Engineer: Which surface of the target does this nanobody cover? The target is a type II toxin-antitoxin system HicA family toxin from unclassified Caudoviricetes, possibly just one domain of it.

Target sequence: MARRKQKRRDFEVAEQLGWVNEGRTKSGHYRLRHPVSGQVYIVAGTGGRGRGTANAVSALRRMTPA

Starting nanobody: EVQLVESGGGLVQPGGSLRLSCAASGRTSNIVFMGWYRQAPGKGRELVAGIILSSGYKGYADSVKGRFTISRDNAKNTLYLQMNSLRPEDTAVYYCAFERRSGSGDPFLHERYWGQGTLVTVSS

Predicted complex (target, then binder):
Amino acid sequence: MARRKQKRRDFEVAEQLGWVNEGRTKSGHYRLRHPVSGQVYIVAGTGGRGRGTANAVSALRRMTPA
Amino acid sequence: EVQLVESGGGLVQPGGSLRLSCAASGRTSNIVFMGWYRQAPGKGRELVAGIILSSGYKGYADSVKGRFTISRDNAKNTLYLQMNSLRPEDTAVYYCAFERRSGSGDPFLHERYWGQGTLVTVSS
Repeated sequence: MARRKQKRRDFEVAEQLGWVNEGRTKSGHYRLRHPVSGQVYIVAGTGGRGRGTANAVSALRRMTPA
Repeated sequence: EVQLVESGGGLVQPGGSLRLSCAASGRTSNIVFMGWYRQAPGKGRELVAGIILSSGYKGYADSVKGRFTISRDNAKNTLYLQMNSLRPEDTAVYYCAFERRSGSGDPFLHERYWGQGTLVTVSS
């Protein structure tokens, strides 16, 4: 069975908005940093279903400088 | 795999101007951010100005707004910092940095590349 390549929407949106992925935290999440504002957002280590991803996308958009 | 070379630093009097350049070479695809940082003696490295490439958004540290202008030349992968109305507190080593998306995996990571720095001294 071929392994499906998953593209996490929260990471796709984060990159479009200029956030950079600094890697995993000790808790197994990912640390995203906006290089202009310096703000940090922590996202789940495994792709969340529905609500977790939507919450991350919403937060990333709100926290992005305009 | 990305090399950054800064130039344009030097000694200048208060009120003077300098233009920094940062030439990128090597693998320059998938750059998502370009920025200037500075580090004064005894202090941490701080962002001075940056460009988010996806939107073209330019952000500046409050201490340099209205005096510094960040720009880039798309054709040459060169980043500039025009520094006007320089003050002694602008004295620092200035570094350019690029953030590049790694083409690997899910989730993908970003890599930051630094130049070696160029010294700016503002003094009478």

Analyst: It covers the target's helix from Phe11 to Leu17, strand residues including Val20, Asn21 and Tyr30, and loops around Pro35 and Pro65. CDR3 lies against the helix and strands, while CDR1 and CDR2 reach the loops. Numbering is sequential along each chain, with no antibody scheme. Every structure and change in binding here is computed rather than measured.

Engineer: The starting nanobody is our baseline. What happens with the mutations S54N/D106N?

Analyst: Binder Ser54 hydrogen-bonds to the backbone of target Gln16, and binder Asp106 grazes target Gln6, Lys7 and Arg8. The variant is predicted to bind far worse. Asn106 rests against target Lys7, but Asn54 loses the hydrogen bond, perhaps because a longer side chain fits poorly beside the helix.

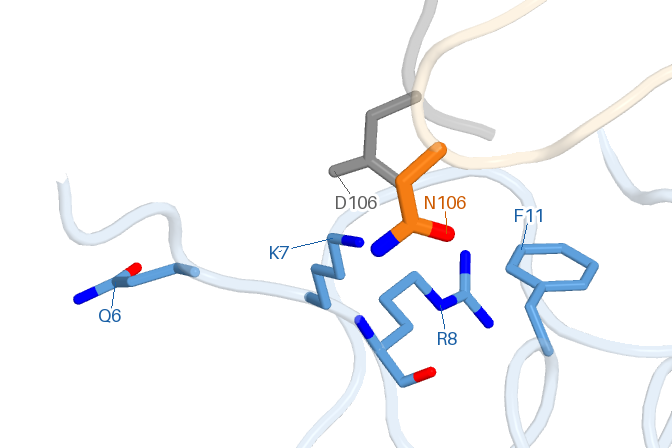
D106N near target Gln6, Lys7 and Arg8, with the old side chain gray, the new one orange and target residues blue. The close-ups each come from a single predicted structure, whose polar contacts are dashed; the description keeps to bonds found in a majority of the models.

Engineer: And I52S/D106N?

Analyst: Alongside Asp106's light contacts, binder Ile52 nestles against target Gly18, His34, Pro35 and Val36. Predicted binding is far worse, and no reliable pose emerges. Serine may be too small and polar for that patch, though D106N could contribute.

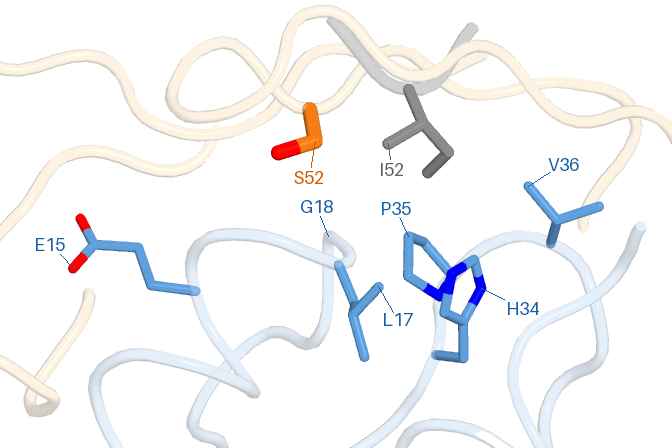
I52S beside target Gly18, His34, Pro35 and Val36.

Engineer: How does V32Y/I52M fare?

Analyst: It replaces the same isoleucine, plus binder Val32, which brushes target Glu15 and Val20. This pair is predicted to bind much worse. Its placement is uncertain, but tyrosine may crowd the site, or flexible methionine may fit less snugly than isoleucine.

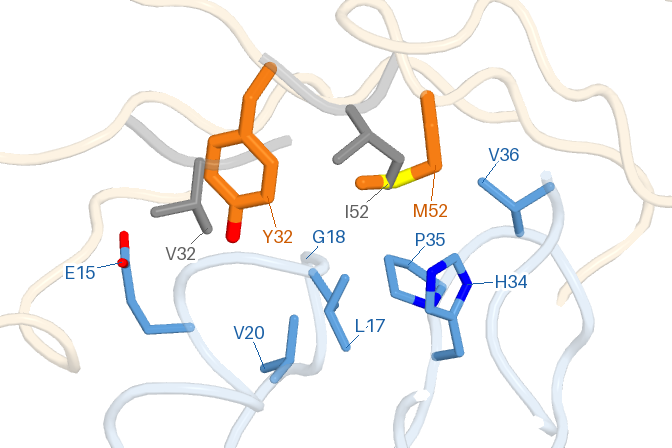
V32Y/I52M with target Glu15, Val20, His34 and Val36.

Engineer: What about F33A/E99L?

Analyst: Binder Phe33 lies against target Pro35 and Val36, and binder Glu99 against target Val20. The prediction is for far worse binding, without a dependable pose. Losing the ring plausibly uncovers a nonpolar patch, although its effect is inseparable from losing the glutamate.

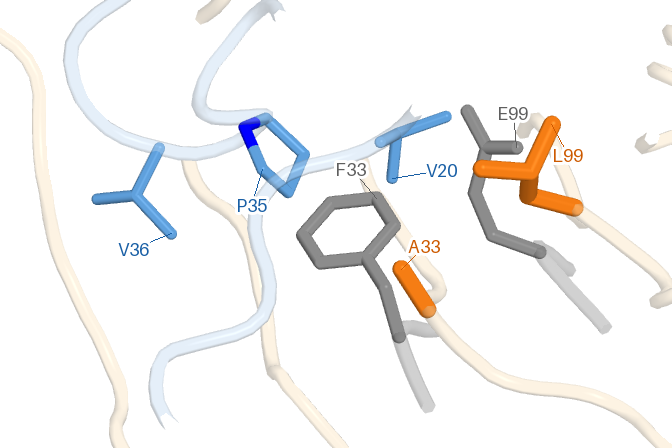
F33A/E99L with target Val20, Pro35 and Val36.

Engineer: What does I52F/L109M do?

Analyst: Binder Ile52 sits in the patch around target His34, and binder Leu109 leans on target Asn21. The variant is expected to bind far worse. There are no trustworthy new contacts to read, but phenylalanine may be too bulky for isoleucine's space.

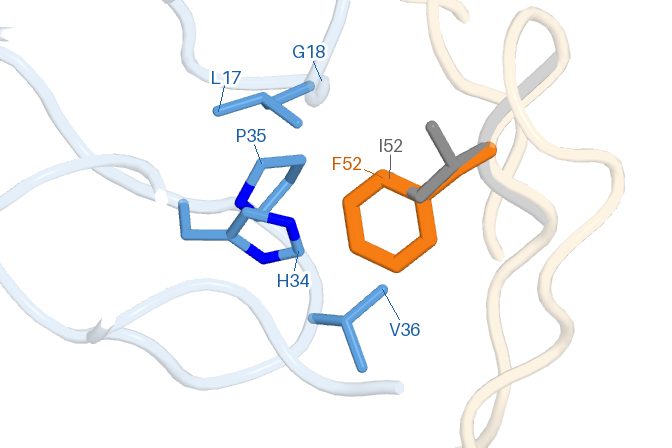
I52F laid onto the baseline pose, near target Gly18, His34 and Val36.

Engineer: And the trial with V32I/P107T?

Analyst: Binder Val32 has only those light contacts, while binder Pro107 packs against target Phe11 and Tyr30. Predicted binding is about the same, so the baseline stays. Ile32 skims target Gly18, Trp19 and Val20, and Thr107 only grazes the two rings. Binder Phe108 gains packing against target Phe11 and Asn21, which may offset that loosening.

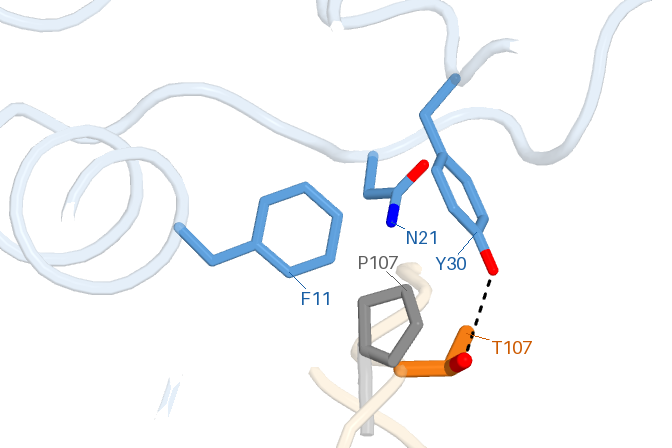
P107T beside target Phe11, Asn21 and Tyr30.

Engineer: What comes of F33W/L109D?

Analyst: Binder Phe33 covers target Pro35 and Val36, and binder Leu109 meets target Asn21. Far worse binding is predicted, with no settled pose. Tryptophan could be oversized, and aspartate could pay a price for shedding water at the interface.

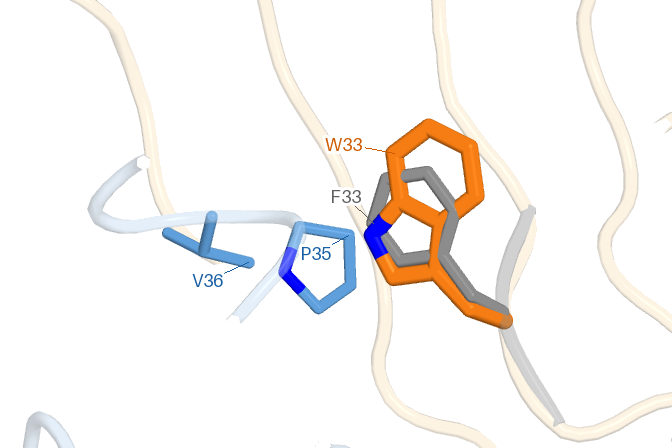
F33W laid onto the baseline pose, beside target Pro35 and Val36.

Engineer: How about S54Q/H110Q?

Analyst: Binder Ser54 bonds to target Gln16. Binder His110 packs against target Val20 and hydrogen-bonds to target Glu15 and the Asn21 backbone. The pair is predicted to bind far worse and cannot be placed reliably. Glutamine may be too long at 54, or a poor substitute for histidine's ring at 110.

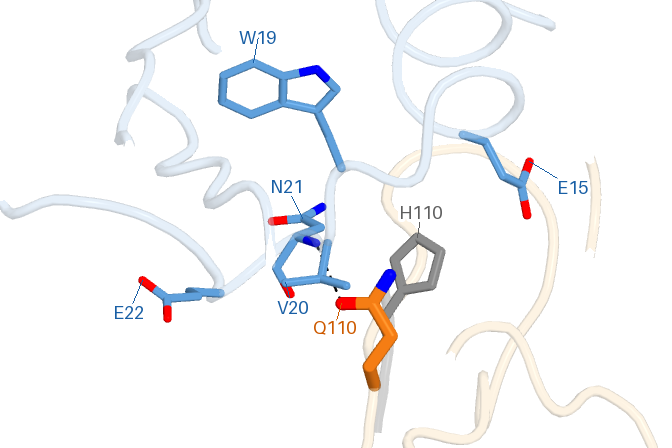
H110Q with target Glu15, Val20 and Asn21.

Engineer: What happens with S55T/P107V?

Analyst: Binder Ser55 has no steady target contact, and binder Pro107 sits against target Phe11 and Tyr30. This variant is predicted to bind better, and both mutations enter the baseline. Thr55 brushes target Gln16, while Val107 keeps both aromatic contacts. A branched nonpolar side chain may suit those rings, but neither mutation is tested alone.

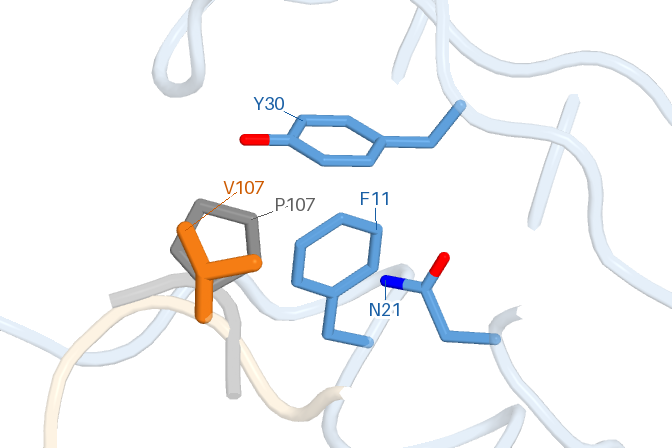
P107V beside target Phe11, Asn21 and Tyr30.

Engineer: From that baseline, what does Y57P/L109F do?

Analyst: Binder Tyr57 rests on target Val36, Pro65 and Ala66, and binder Leu109 now on target Asn21 and Tyr30. Modelled binding is far worse, with the pose unresolved. Proline removes a broad ring and may distort CDR2, while phenylalanine may crowd the strands.

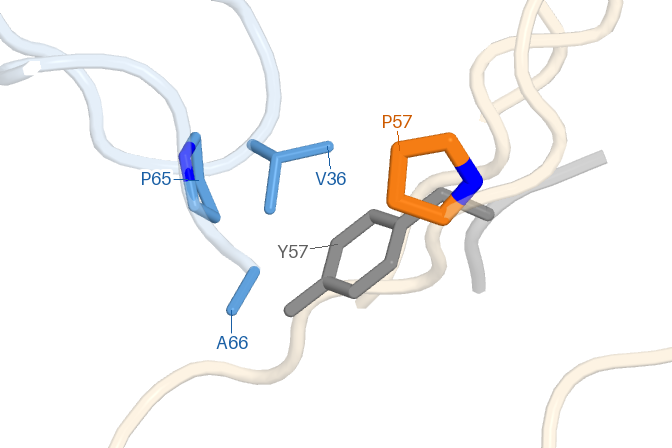
Y57P near target Val36, Pro65 and Ala66.

Engineer: And F108Q/R112W?

Analyst: Binder Phe108 contacts target Phe11 and Glu15, and its backbone bonds to target Asn21. Binder Arg112 sits near the like charge of target Arg33. The variant is predicted to bind much worse. No reliable pose shows why; any relief of repulsion is apparently outweighed.

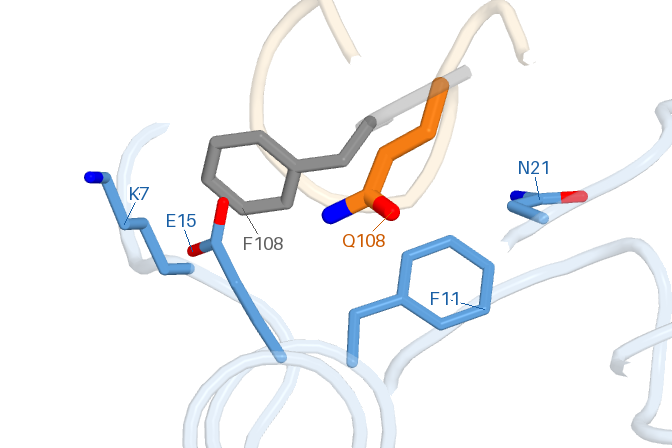
F108Q laid onto the baseline pose, near target Phe11, Glu15 and Asn21.

Engineer: Where does Y57M/H110I land?

Analyst: Binder Tyr57 spans target Val36, Pro65 and Ala66, while binder His110 engages target Val20 and Asn21. Binding is predicted to be far worse. The geometry is uncertain, but isoleucine's side chain cannot hydrogen-bond and methionine lacks tyrosine's flat face, so either could matter.

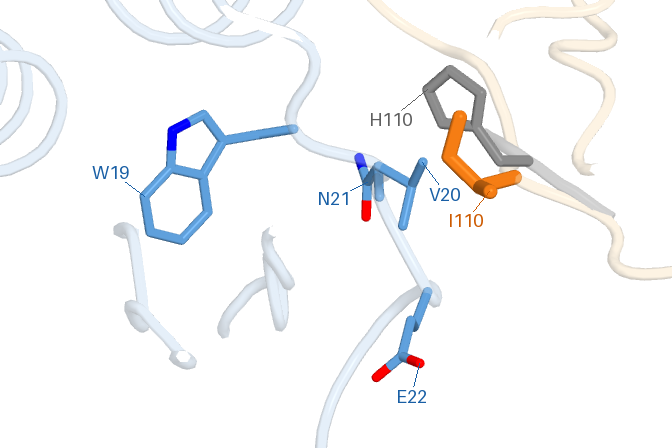
H110I laid onto the baseline pose, beside target Val20 and Asn21.

Engineer: What about S54D/Y57E?

Analyst: These replace that same tyrosine and the binder serine bonded to target Gln16. The design is expected to bind far worse. Asp54 merely grazes target Glu15, Glu57 skims target Pro65 and Ala66, and binder Ile52 loses its packing against target His34 and Pro35. Aspartate may be repelled by Glu15, and glutamate probably suits the nonpolar loops poorly.

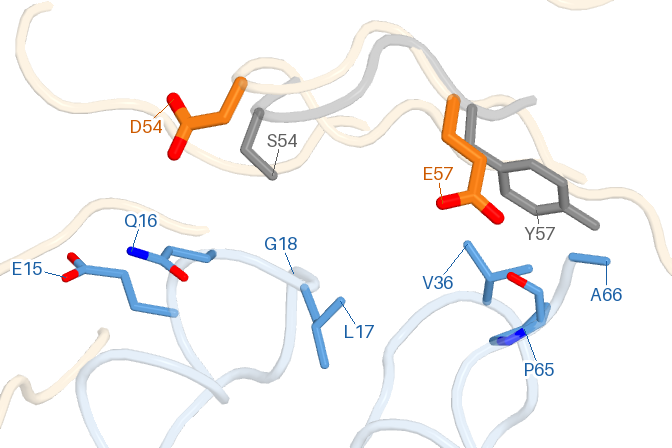
S54D/Y57E with target Glu15, Gln16, Pro65 and Ala66.

Engineer: How does V107I/L109D compare?

Analyst: Binder Val107 touches target Phe11 and Tyr30, and binder Leu109 touches target Asn21 and Tyr30. Predicted binding is much worse. Ile107 keeps only Phe11, Asp109 hardly reaches Asn21, and binder His110 loses its backbone-to-backbone bond with Asn21. Losing nonpolar cover over Tyr30 while adding a charge may be the cost.

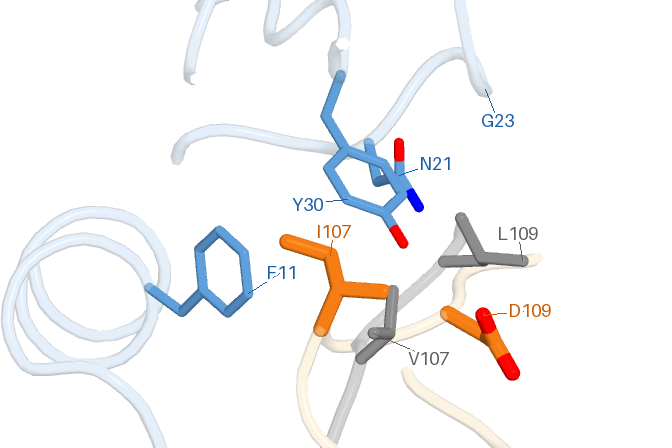
V107I/L109D beside target Phe11, Asn21 and Tyr30.

Engineer: And F33D/F108V?

Analyst: In this baseline, binder Phe33 lies on target Pro35, and binder Phe108 on target Phe11 and Glu15. The pair is predicted to bind far worse, leaving no credible pose. A charge against proline is plausibly unfavorable, though the valine's share is unknown.

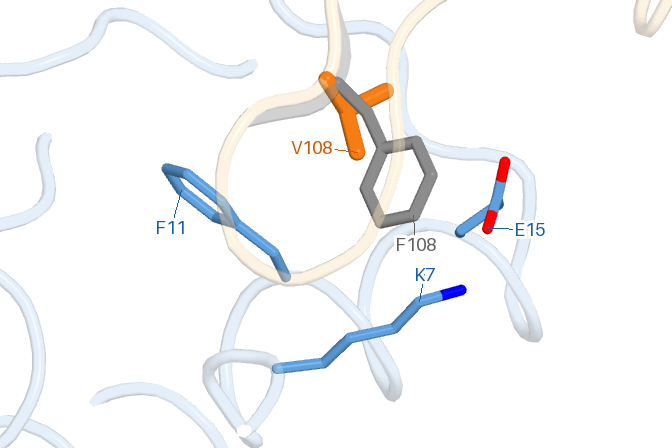
F108V laid onto the baseline pose, near target Lys7, Phe11 and Glu15.

Engineer: What follows from V32F/S54D?

Analyst: Binder Val32 lightly touches target Val20, and binder Ser54 bonds to the target's Gln16 backbone. Far worse binding is predicted. Without a dependable pose, crowding at 32 and repulsion between Asp54 and target Glu15 remain conjectures.

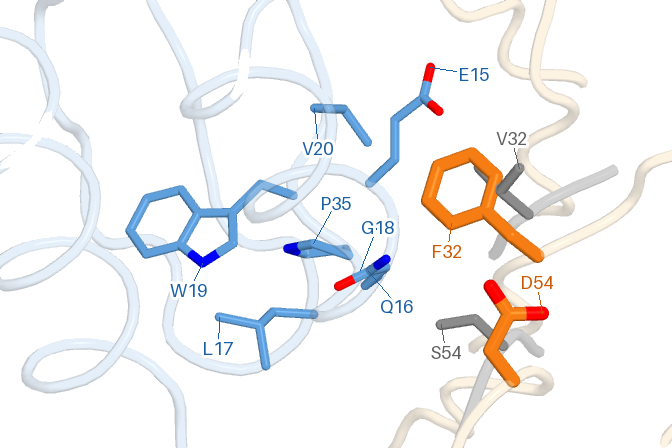
V32F/S54D with target Glu15, Gln16 and Val20.

Engineer: And from V32I/S54G?

Analyst: The same contacts with target Val20 and Gln16 are at stake. This pair is predicted to bind better and joins the baseline. Ile32 packs against target Glu15, and Gly54 bonds to Gln16 through its backbone. Binder Thr55 gains packing with target Leu17, binder Asp106 a backbone bond with target Arg8, and binder His110 a hydrogen bond to Glu15. Packing is lost between binder Ile52 and target Pro35, and between binder Arg101 and Glu15. Glycine may let CDR2 settle closer to the helix, but the credit belongs to the pair, since the earlier V32I trial has a different partner and baseline.

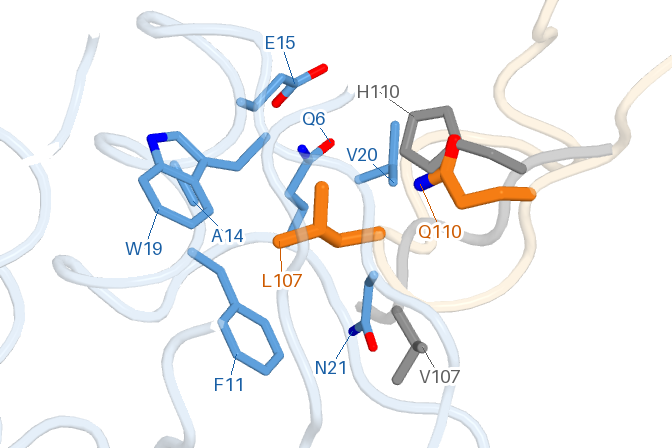
V107L/H110Q with target Phe11, Glu15, Val20 and Asn21.

Engineer: That pairing, V107L/H110Q, comes just before V32I/S54G. How does it compare with the baseline carrying only S55T/P107V?

Analyst: There, binder Val107 meets target Phe11 and Tyr30, and binder His110 holds target Val20 and the Asn21 backbone. The variant is predicted to bind far worse and is not carried forward. Leu107 contacts target Phe11, Glu15 and Asn21 but leaves Tyr30, and Gln110 retains only Val20. Binder Phe108 loses its bond to Asn21, and binder Glu99 its packing against Val20. The loss of hydrogen bonding along this strand is a likely cause. V32I/S54G, by contrast, leaves both CDR3 side chains unchanged.

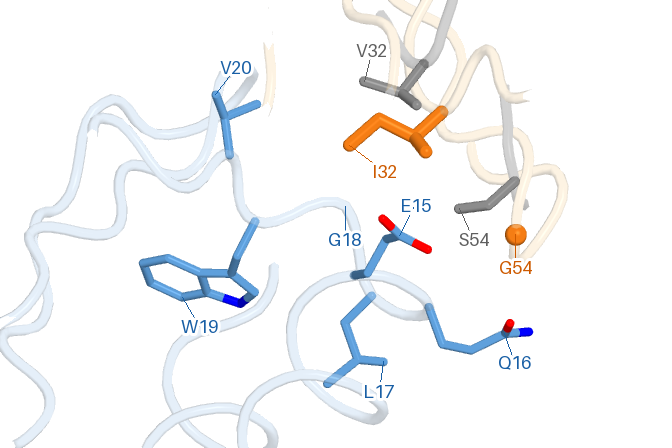
V32I/S54G with target Glu15, Gln16, Leu17 and Val20.

Engineer: With V32I/S54G in the baseline, what does F108T/L109A do?

Analyst: Binder Phe108 contacts target Lys7 and Glu15 and bonds to target Asn21, while binder Leu109 lies against target Asn21 and Tyr30. Predicted binding is essentially unchanged, so the baseline stays. Thr108 keeps the Glu15 contact and the backbone bond, and Ala109 just brushes Asn21, suggesting that neither large side chain is essential. Binder His110 loses its backbone-to-backbone bond here too, so that loss alone probably does not explain V107I/L109D.

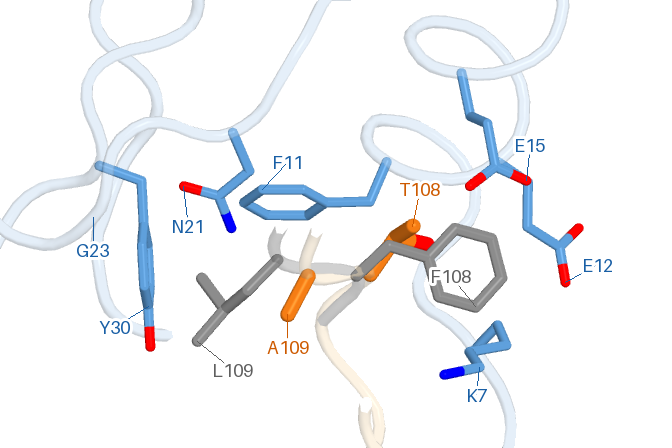
F108T/L109A with target Lys7, Glu15, Asn21 and Tyr30.

Engineer: Which design is best overall?

Analyst: The one carrying V32I/S54G/S55T/P107V, which is predicted to bind far better than the start, with a confidently modelled interface.

Final sequence: EVQLVESGGGLVQPGGSLRLSCAASGRTSNIIFMGWYRQAPGKGRELVAGIILGTGYKGYADSVKGRFTISRDNAKNTLYLQMNSLRPEDTAVYYCAFERRSGSGDVFLHERYWGQGTLVTVSS

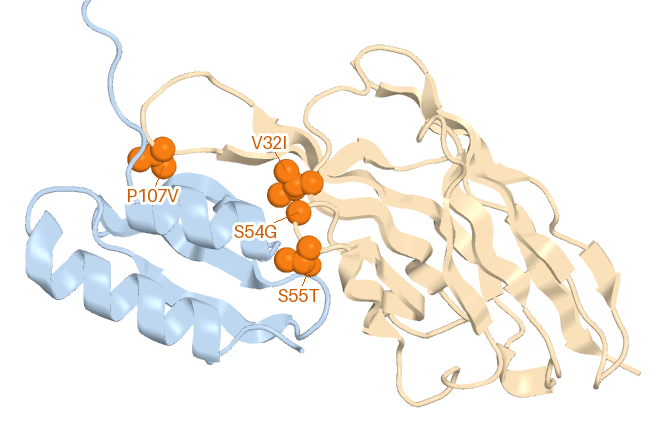
The whole final complex, with the target pale blue, the binder pale orange and side chains that differ from the start as orange spheres.

Engineer: What does this target want from a binder?

Analyst: The predictions favor a CDR3 that hydrogen-bonds to target Asn21 through binder His110 and the backbone at 108, with a compact valine at 107 against target Phe11 and Tyr30. Target Glu15 takes a salt bridge from binder Arg101 and packing from binder Ile32. Beside the helix, they favor a tiny residue at binder position 54 and threonine at 55. Over the target's loops, they favor keeping binder Phe33, Ile52 and Tyr57 as largely nonpolar cover, while binder positions 108 and 109 tolerate threonine and alanine together.

They disfavor aromatics at binder position 32, anything larger than serine at 54, acids at 33, 57 or 109, and replacing Ile52 or His110. Every trial pairs its mutations, so each single-position preference remains an inference.